Interviewer: The target is the sporulation protein YabP, possibly just one domain of it: MEEKNVQKYGHTVMLRDRSIMSITGVLDVLAFDEEMVVLDTEQGMLTMKGIDLHVQRLDLERQELELEGELESLVYSNSHSYGRDGGSLLSKLFK

The starting design is an 88-residue minibinder: SPLLRRIVREIVEEVKEGEGRYFKDALLGIKSEREAERADREVERLIERFAREEGFKRFKYQILVVYDKKEGSYRLKAGLRDEDKPPQ

Where does it sit?

Designer: Against target strands around F32 and V55, and their adjoining loops. Every structure and outcome here is a computed prediction, untested by experiment.

Interviewer: All substitutions are in the binder, and the start is our first running best. Does K77E bind more tightly?

Designer: No, predicted binding is far weaker. K77 forms a salt bridge with target D28, hydrogen bonds to the target's V29 backbone and rests against target F32. Glutamate probably repels D28, and the variant cannot be placed reliably.

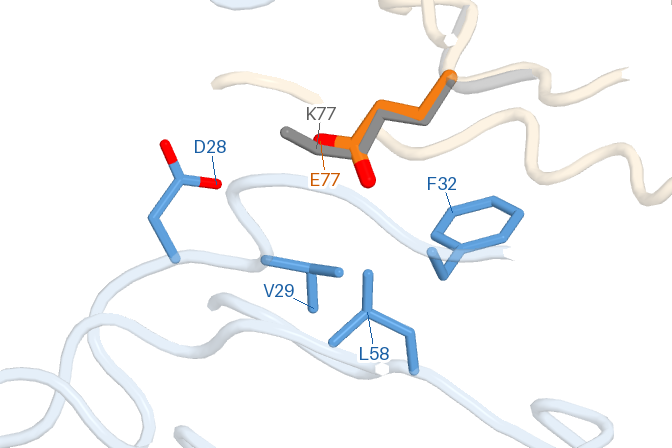
K77E laid onto the earlier pose near target D28, V29 and F32, with the old side chain gray, the new orange and target residues blue. Here and below, any dashes link polar atoms that lie close in one sampled model; the discussion ignores those that don't recur across predictions.

Interviewer: Is Q62T predicted to be an improvement?

Designer: No, a large setback, with an uncertain pose. Q62 lies against target F32 and H54 and hydrogen bonds to the backbone of target L53 and V55. Threonine may be too short to reach.

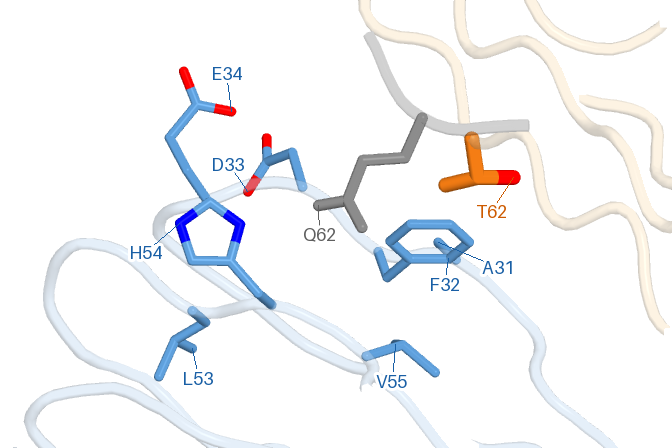
Q62T near target F32, L53, H54 and V55.

Interviewer: What do K60A and K69S do to complex formation?

Designer: They are predicted to leave it about the same. A60 nearly loses the lysine's contact with target E34, while S69 still meets target E61. Neither lysine seems essential, but the start stays the running best.

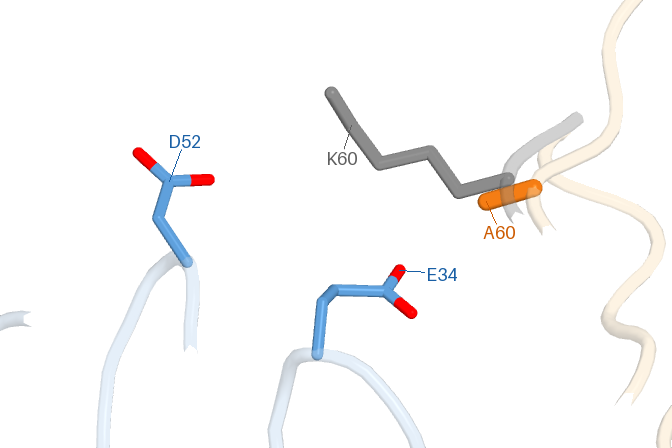
K60A near target E34 and D52.

Interviewer: Does binding survive F23L with K77T intact?

Designer: No, it is predicted to weaken sharply, leaving no dependable pose. F23 covers target L30, A31 and F32. Threonine cannot keep K77's salt bridge, though either substitution could be responsible.

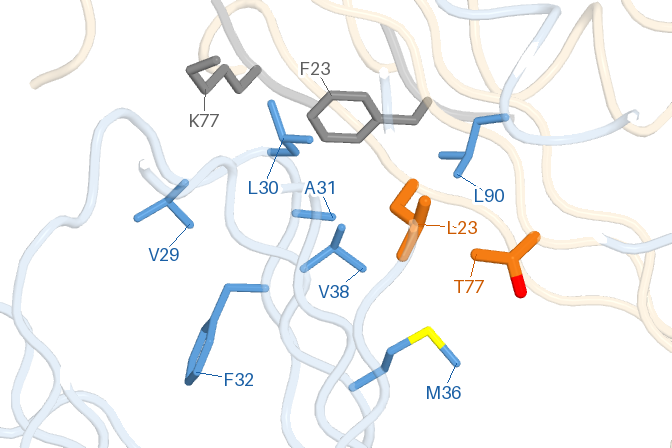
F23L and K77T near target V29, L30, A31 and F32.

Interviewer: Should we expect improvement from Y67W with E83L?

Designer: Yes, improvement is expected, and both join the running best. W67, like the tyrosine, only grazes target L60 and E61. L83 removes a negative charge beside target E34, plausibly easing repulsion, but this step doesn't separate their effects.

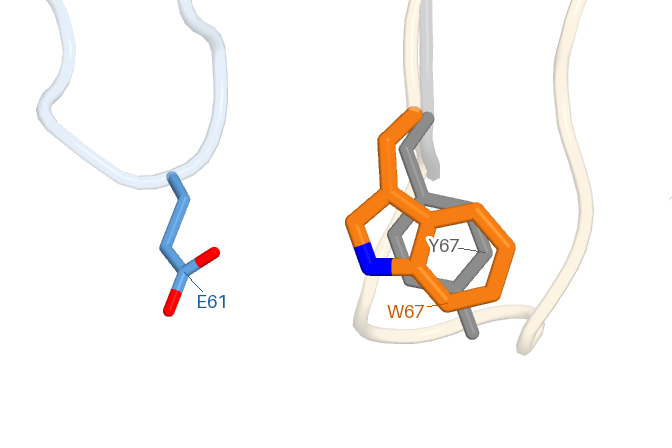
Y67W near target E61.

Interviewer: Does adding Q62M tighten binding?

Designer: No, modelled binding is much weaker and the placement doubtful. Methionine has roughly glutamine's length but lacks the amide that bonds to the backbone of target L53 and V55. Reach alone is apparently insufficient.

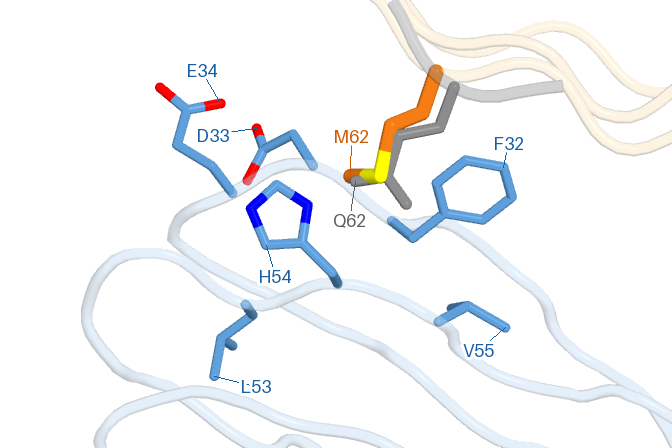
Q62M near target F32, L53, H54 and V55.

Interviewer: Are E19W, F23L and D68F together predicted to beat the running best?

Designer: No, they fall far behind, without a settled pose. Beforehand, E19 touches target K95, F23 covers target L30 through F32, and D68 has no stable partner. F23L has now featured in two failures, neither time alone.

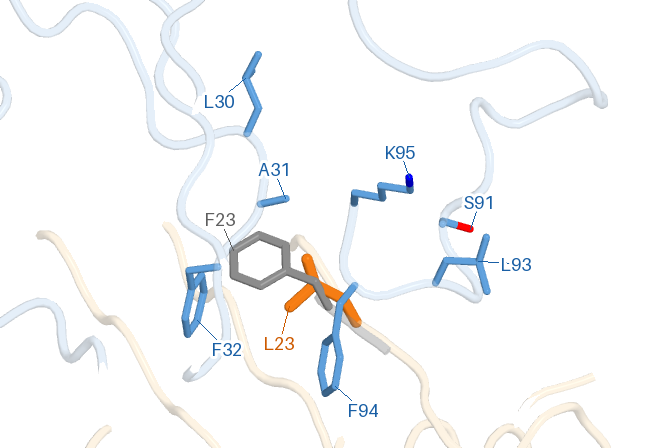
F23L near target L30, A31 and F32.

Interviewer: How does G79S affect complex formation?

Designer: It is predicted to favor it, and is carried forward. Glycine scarcely reaches target F32, whereas serine hydrogen bonds to that residue's backbone and nestles against it and target D33. It seems to fill a small polar gap. Binder Y22 and F23 also gain contacts with target G87 and G86, respectively.

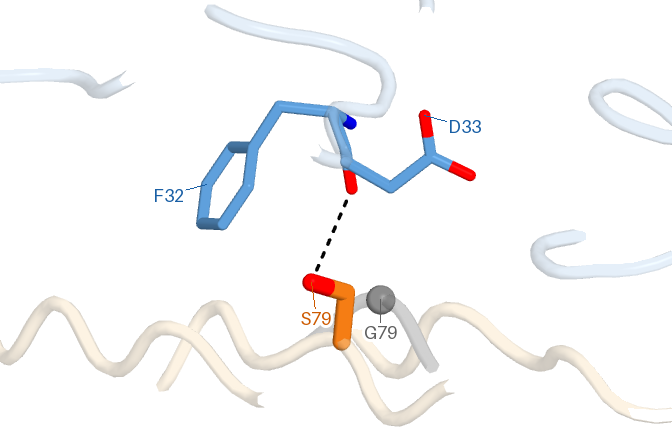
G79S near target F32 and D33.

Interviewer: Does binding hold up under S79D?

Designer: No, predicted binding drops steeply, and no reliable arrangement emerges. Where serine bonds to the target's F32 backbone, aspartate offers no hydroxyl and would put a negative charge beside target D33.

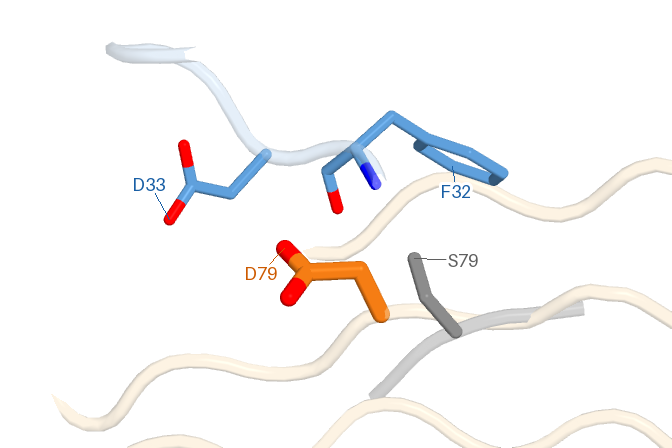
S79D near target F32 and D33.

Interviewer: Would R21A with F23V improve the binder?

Designer: No, expect a decline. Alanine gives up R21's salt bridges to target D33 and E35 and its contact with target F94. Valine keeps only target F32 from F23's broad footprint. Binder R81 picks up target D33, apparently without compensating.

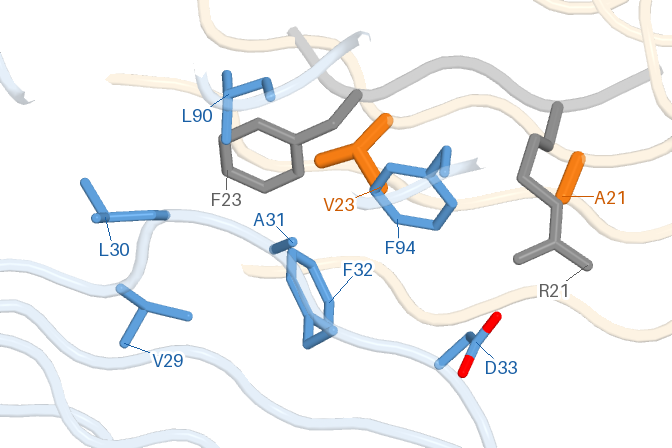
F23V and R21A near target F32, D33 and F94.

Interviewer: Does the F23Y, S79T and R81K variant bind more tightly?

Designer: No, computed binding is far weaker. Yet T79 and K81 preserve their predecessors' interactions, including position 81's salt bridges to target E34 and E35, and Y23 bonds to the target's V29 backbone. Contacts with target G86, G87 and L90 disappear, but that hardly explains so large a drop.

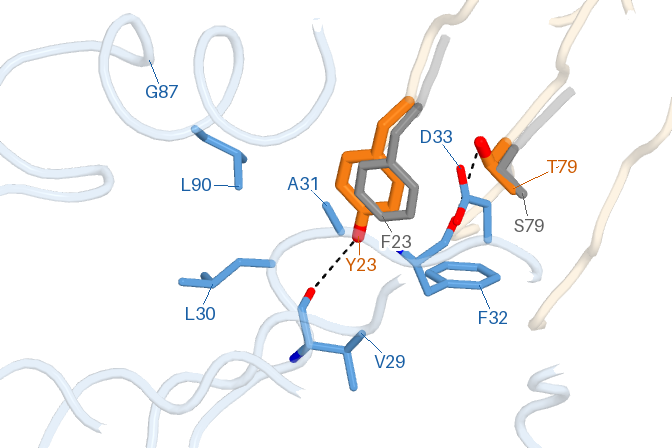
F23Y and S79T near target V29, F32 and D33.

Interviewer: Is combining E19W, K77L and R81F a predicted improvement?

Designer: No, a major reversal, with the pose unresolved. E19 only brushes target S91, but K77 pairs with target D28, and R81 with target E34 and E35. Hydrophobic replacements probably leave those acids short of partners.

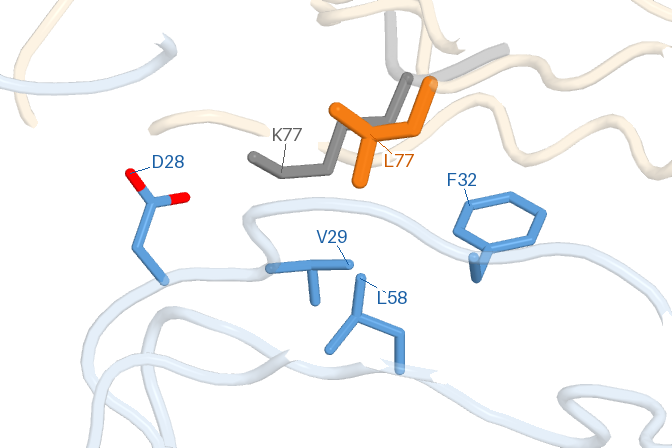
K77L near target D28, V29, F32 and L58.

Interviewer: What is the forecast for F23V with V66S?

Designer: Complex formation is predicted to be disfavored. V23 again retains only target F32, while S66 hardly reaches target L58 and L60, which V66 leans on. Lost hydrophobic contact at either position could account for it.

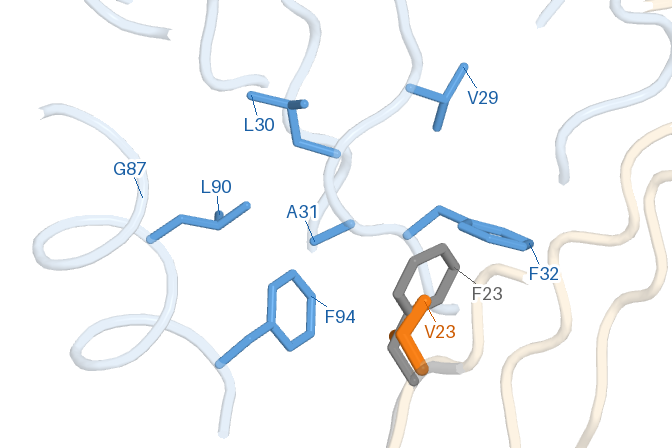
F23V near target L30, A31 and F32.

Interviewer: Does binding come through A78E intact?

Designer: No, it is predicted to weaken greatly. Both side chains merely skim target F32, so direct contacts don't explain it. Binder Y22 and F23 lose target G87 and G86, perhaps reflecting a disturbed sheet.

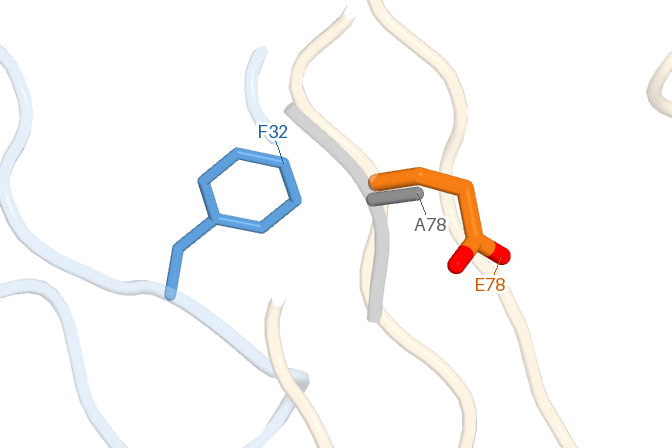
A78E near target F32.

Interviewer: Should we expect a gain from E17N, F23V and K69P?

Designer: Yes, a gain is expected, and all three enter the running best. Position 17 has no lasting target contact either way. V23 narrows its footprint to target A31 and F32, while P69 keeps target E61 and adds target L60. Binder E19 also meets target K95. Proline may steady its loop, but no single substitution can take credit, and F23V also appeared in two declines.

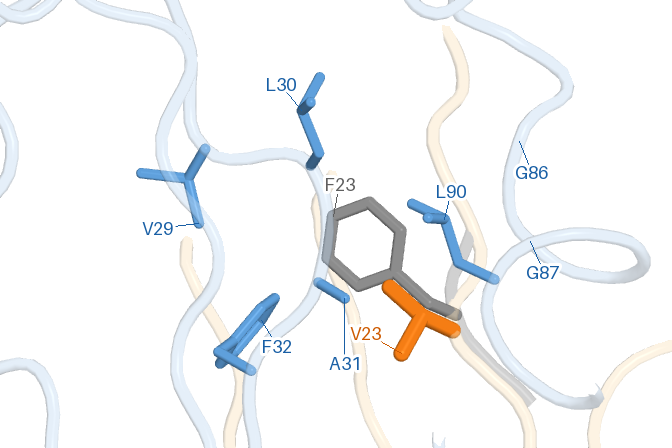
F23V near target A31, F32, G86 and G87.

Interviewer: Do R21H, P69I and R75H give tighter binding?

Designer: No, predicted binding is much weaker. H21 hydrogen bonds to target D33 but loses the salt bridges to target D33 and E35, likely because histidine is shorter and mostly neutral. I69 loses target L60, and position 75 stays without steady contact. The blame may be shared.

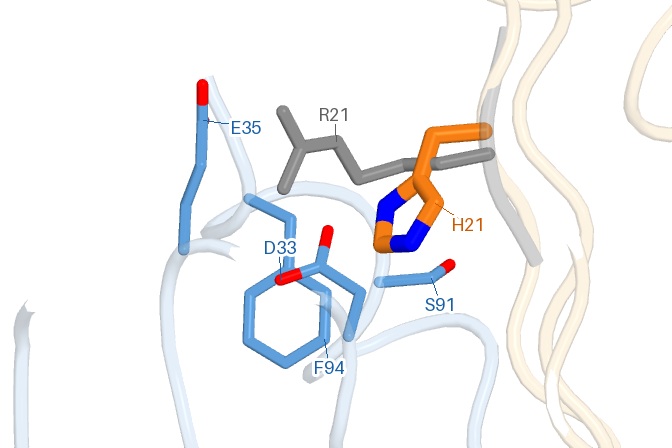
R21H near target D33, E35 and F94.

Interviewer: Is L64F with Q88E predicted to do better?

Designer: No, worse. L64 fits among target F32, V55 and L58, whereas phenylalanine loses L58, suggesting a poorer shape match. Position 88 only grazes target K95 before and after, though its contribution can't be excluded.

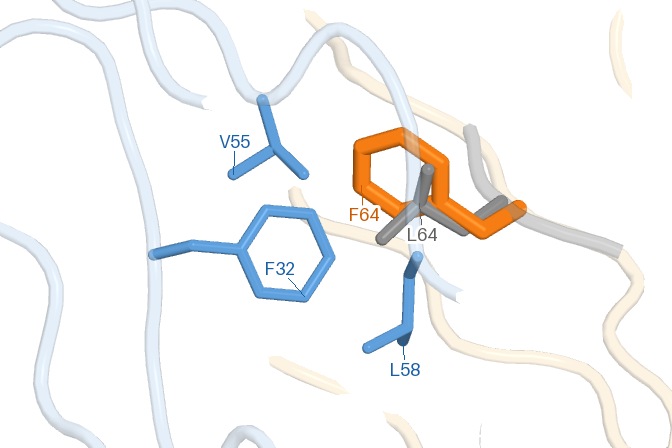
L64F near target F32, V55 and L58.

Interviewer: What does K77Q do to complex formation?

Designer: It is predicted to disfavor it strongly. Glutamine keeps the bond to the target's V29 backbone and the contact with target F32, but loses target L58 and the salt bridge to target D28. Binder R75 takes up D28 without rescuing the design, suggesting the charge belongs at position 77.

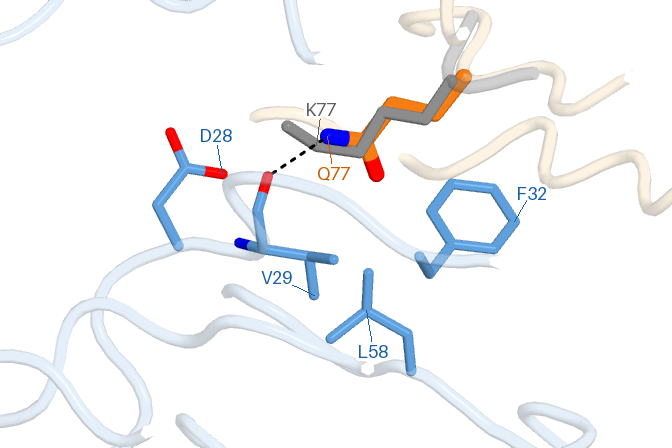
K77Q near target D28, V29, F32 and L58.

Interviewer: Which design is best overall?

Designer: The one carrying E17N, F23V, Y67W, K69P, G79S and E83L. It is predicted to be far better than the start, with a confidently modelled interface: SPLLRRIVREIVEEVKNGEGRYVKDALLGIKSEREAERADREVERLIERFAREEGFKRFKYQILVVWDPKEGSYRLKASLRDLDKPPQ

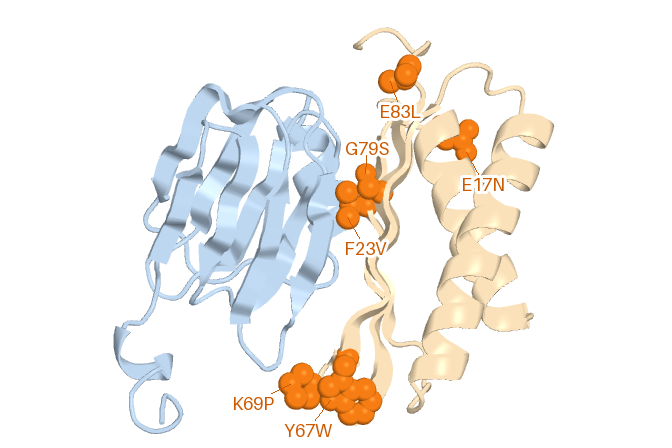
The final complex, target pale blue and binder pale orange, with side chains that differ from the start as orange spheres.

Interviewer: What does this target want from a binder?

Designer: The predictions favor positive side chains facing its acids: K77 for target D28, most clearly, then R21 for target D33 and E35, and R81 for target E34 and E35. They favor hydrogen bonds to the target's backbone, from an amide at Q62 and a small hydroxyl at S79. Aliphatic L64 and V66 suit the hydrophobic patch of target F32, V55, L58 and L60, while position 23 covers target F32 with phenylalanine or, in the right company, valine.

They argue against acids at binder positions 77 through 79, neutralizing K77 or replacing Q62. More tentatively, since these came in combinations, they discourage losing either interface arginine, enlarging L64, making V66 polar or leaving an acid beside target E34.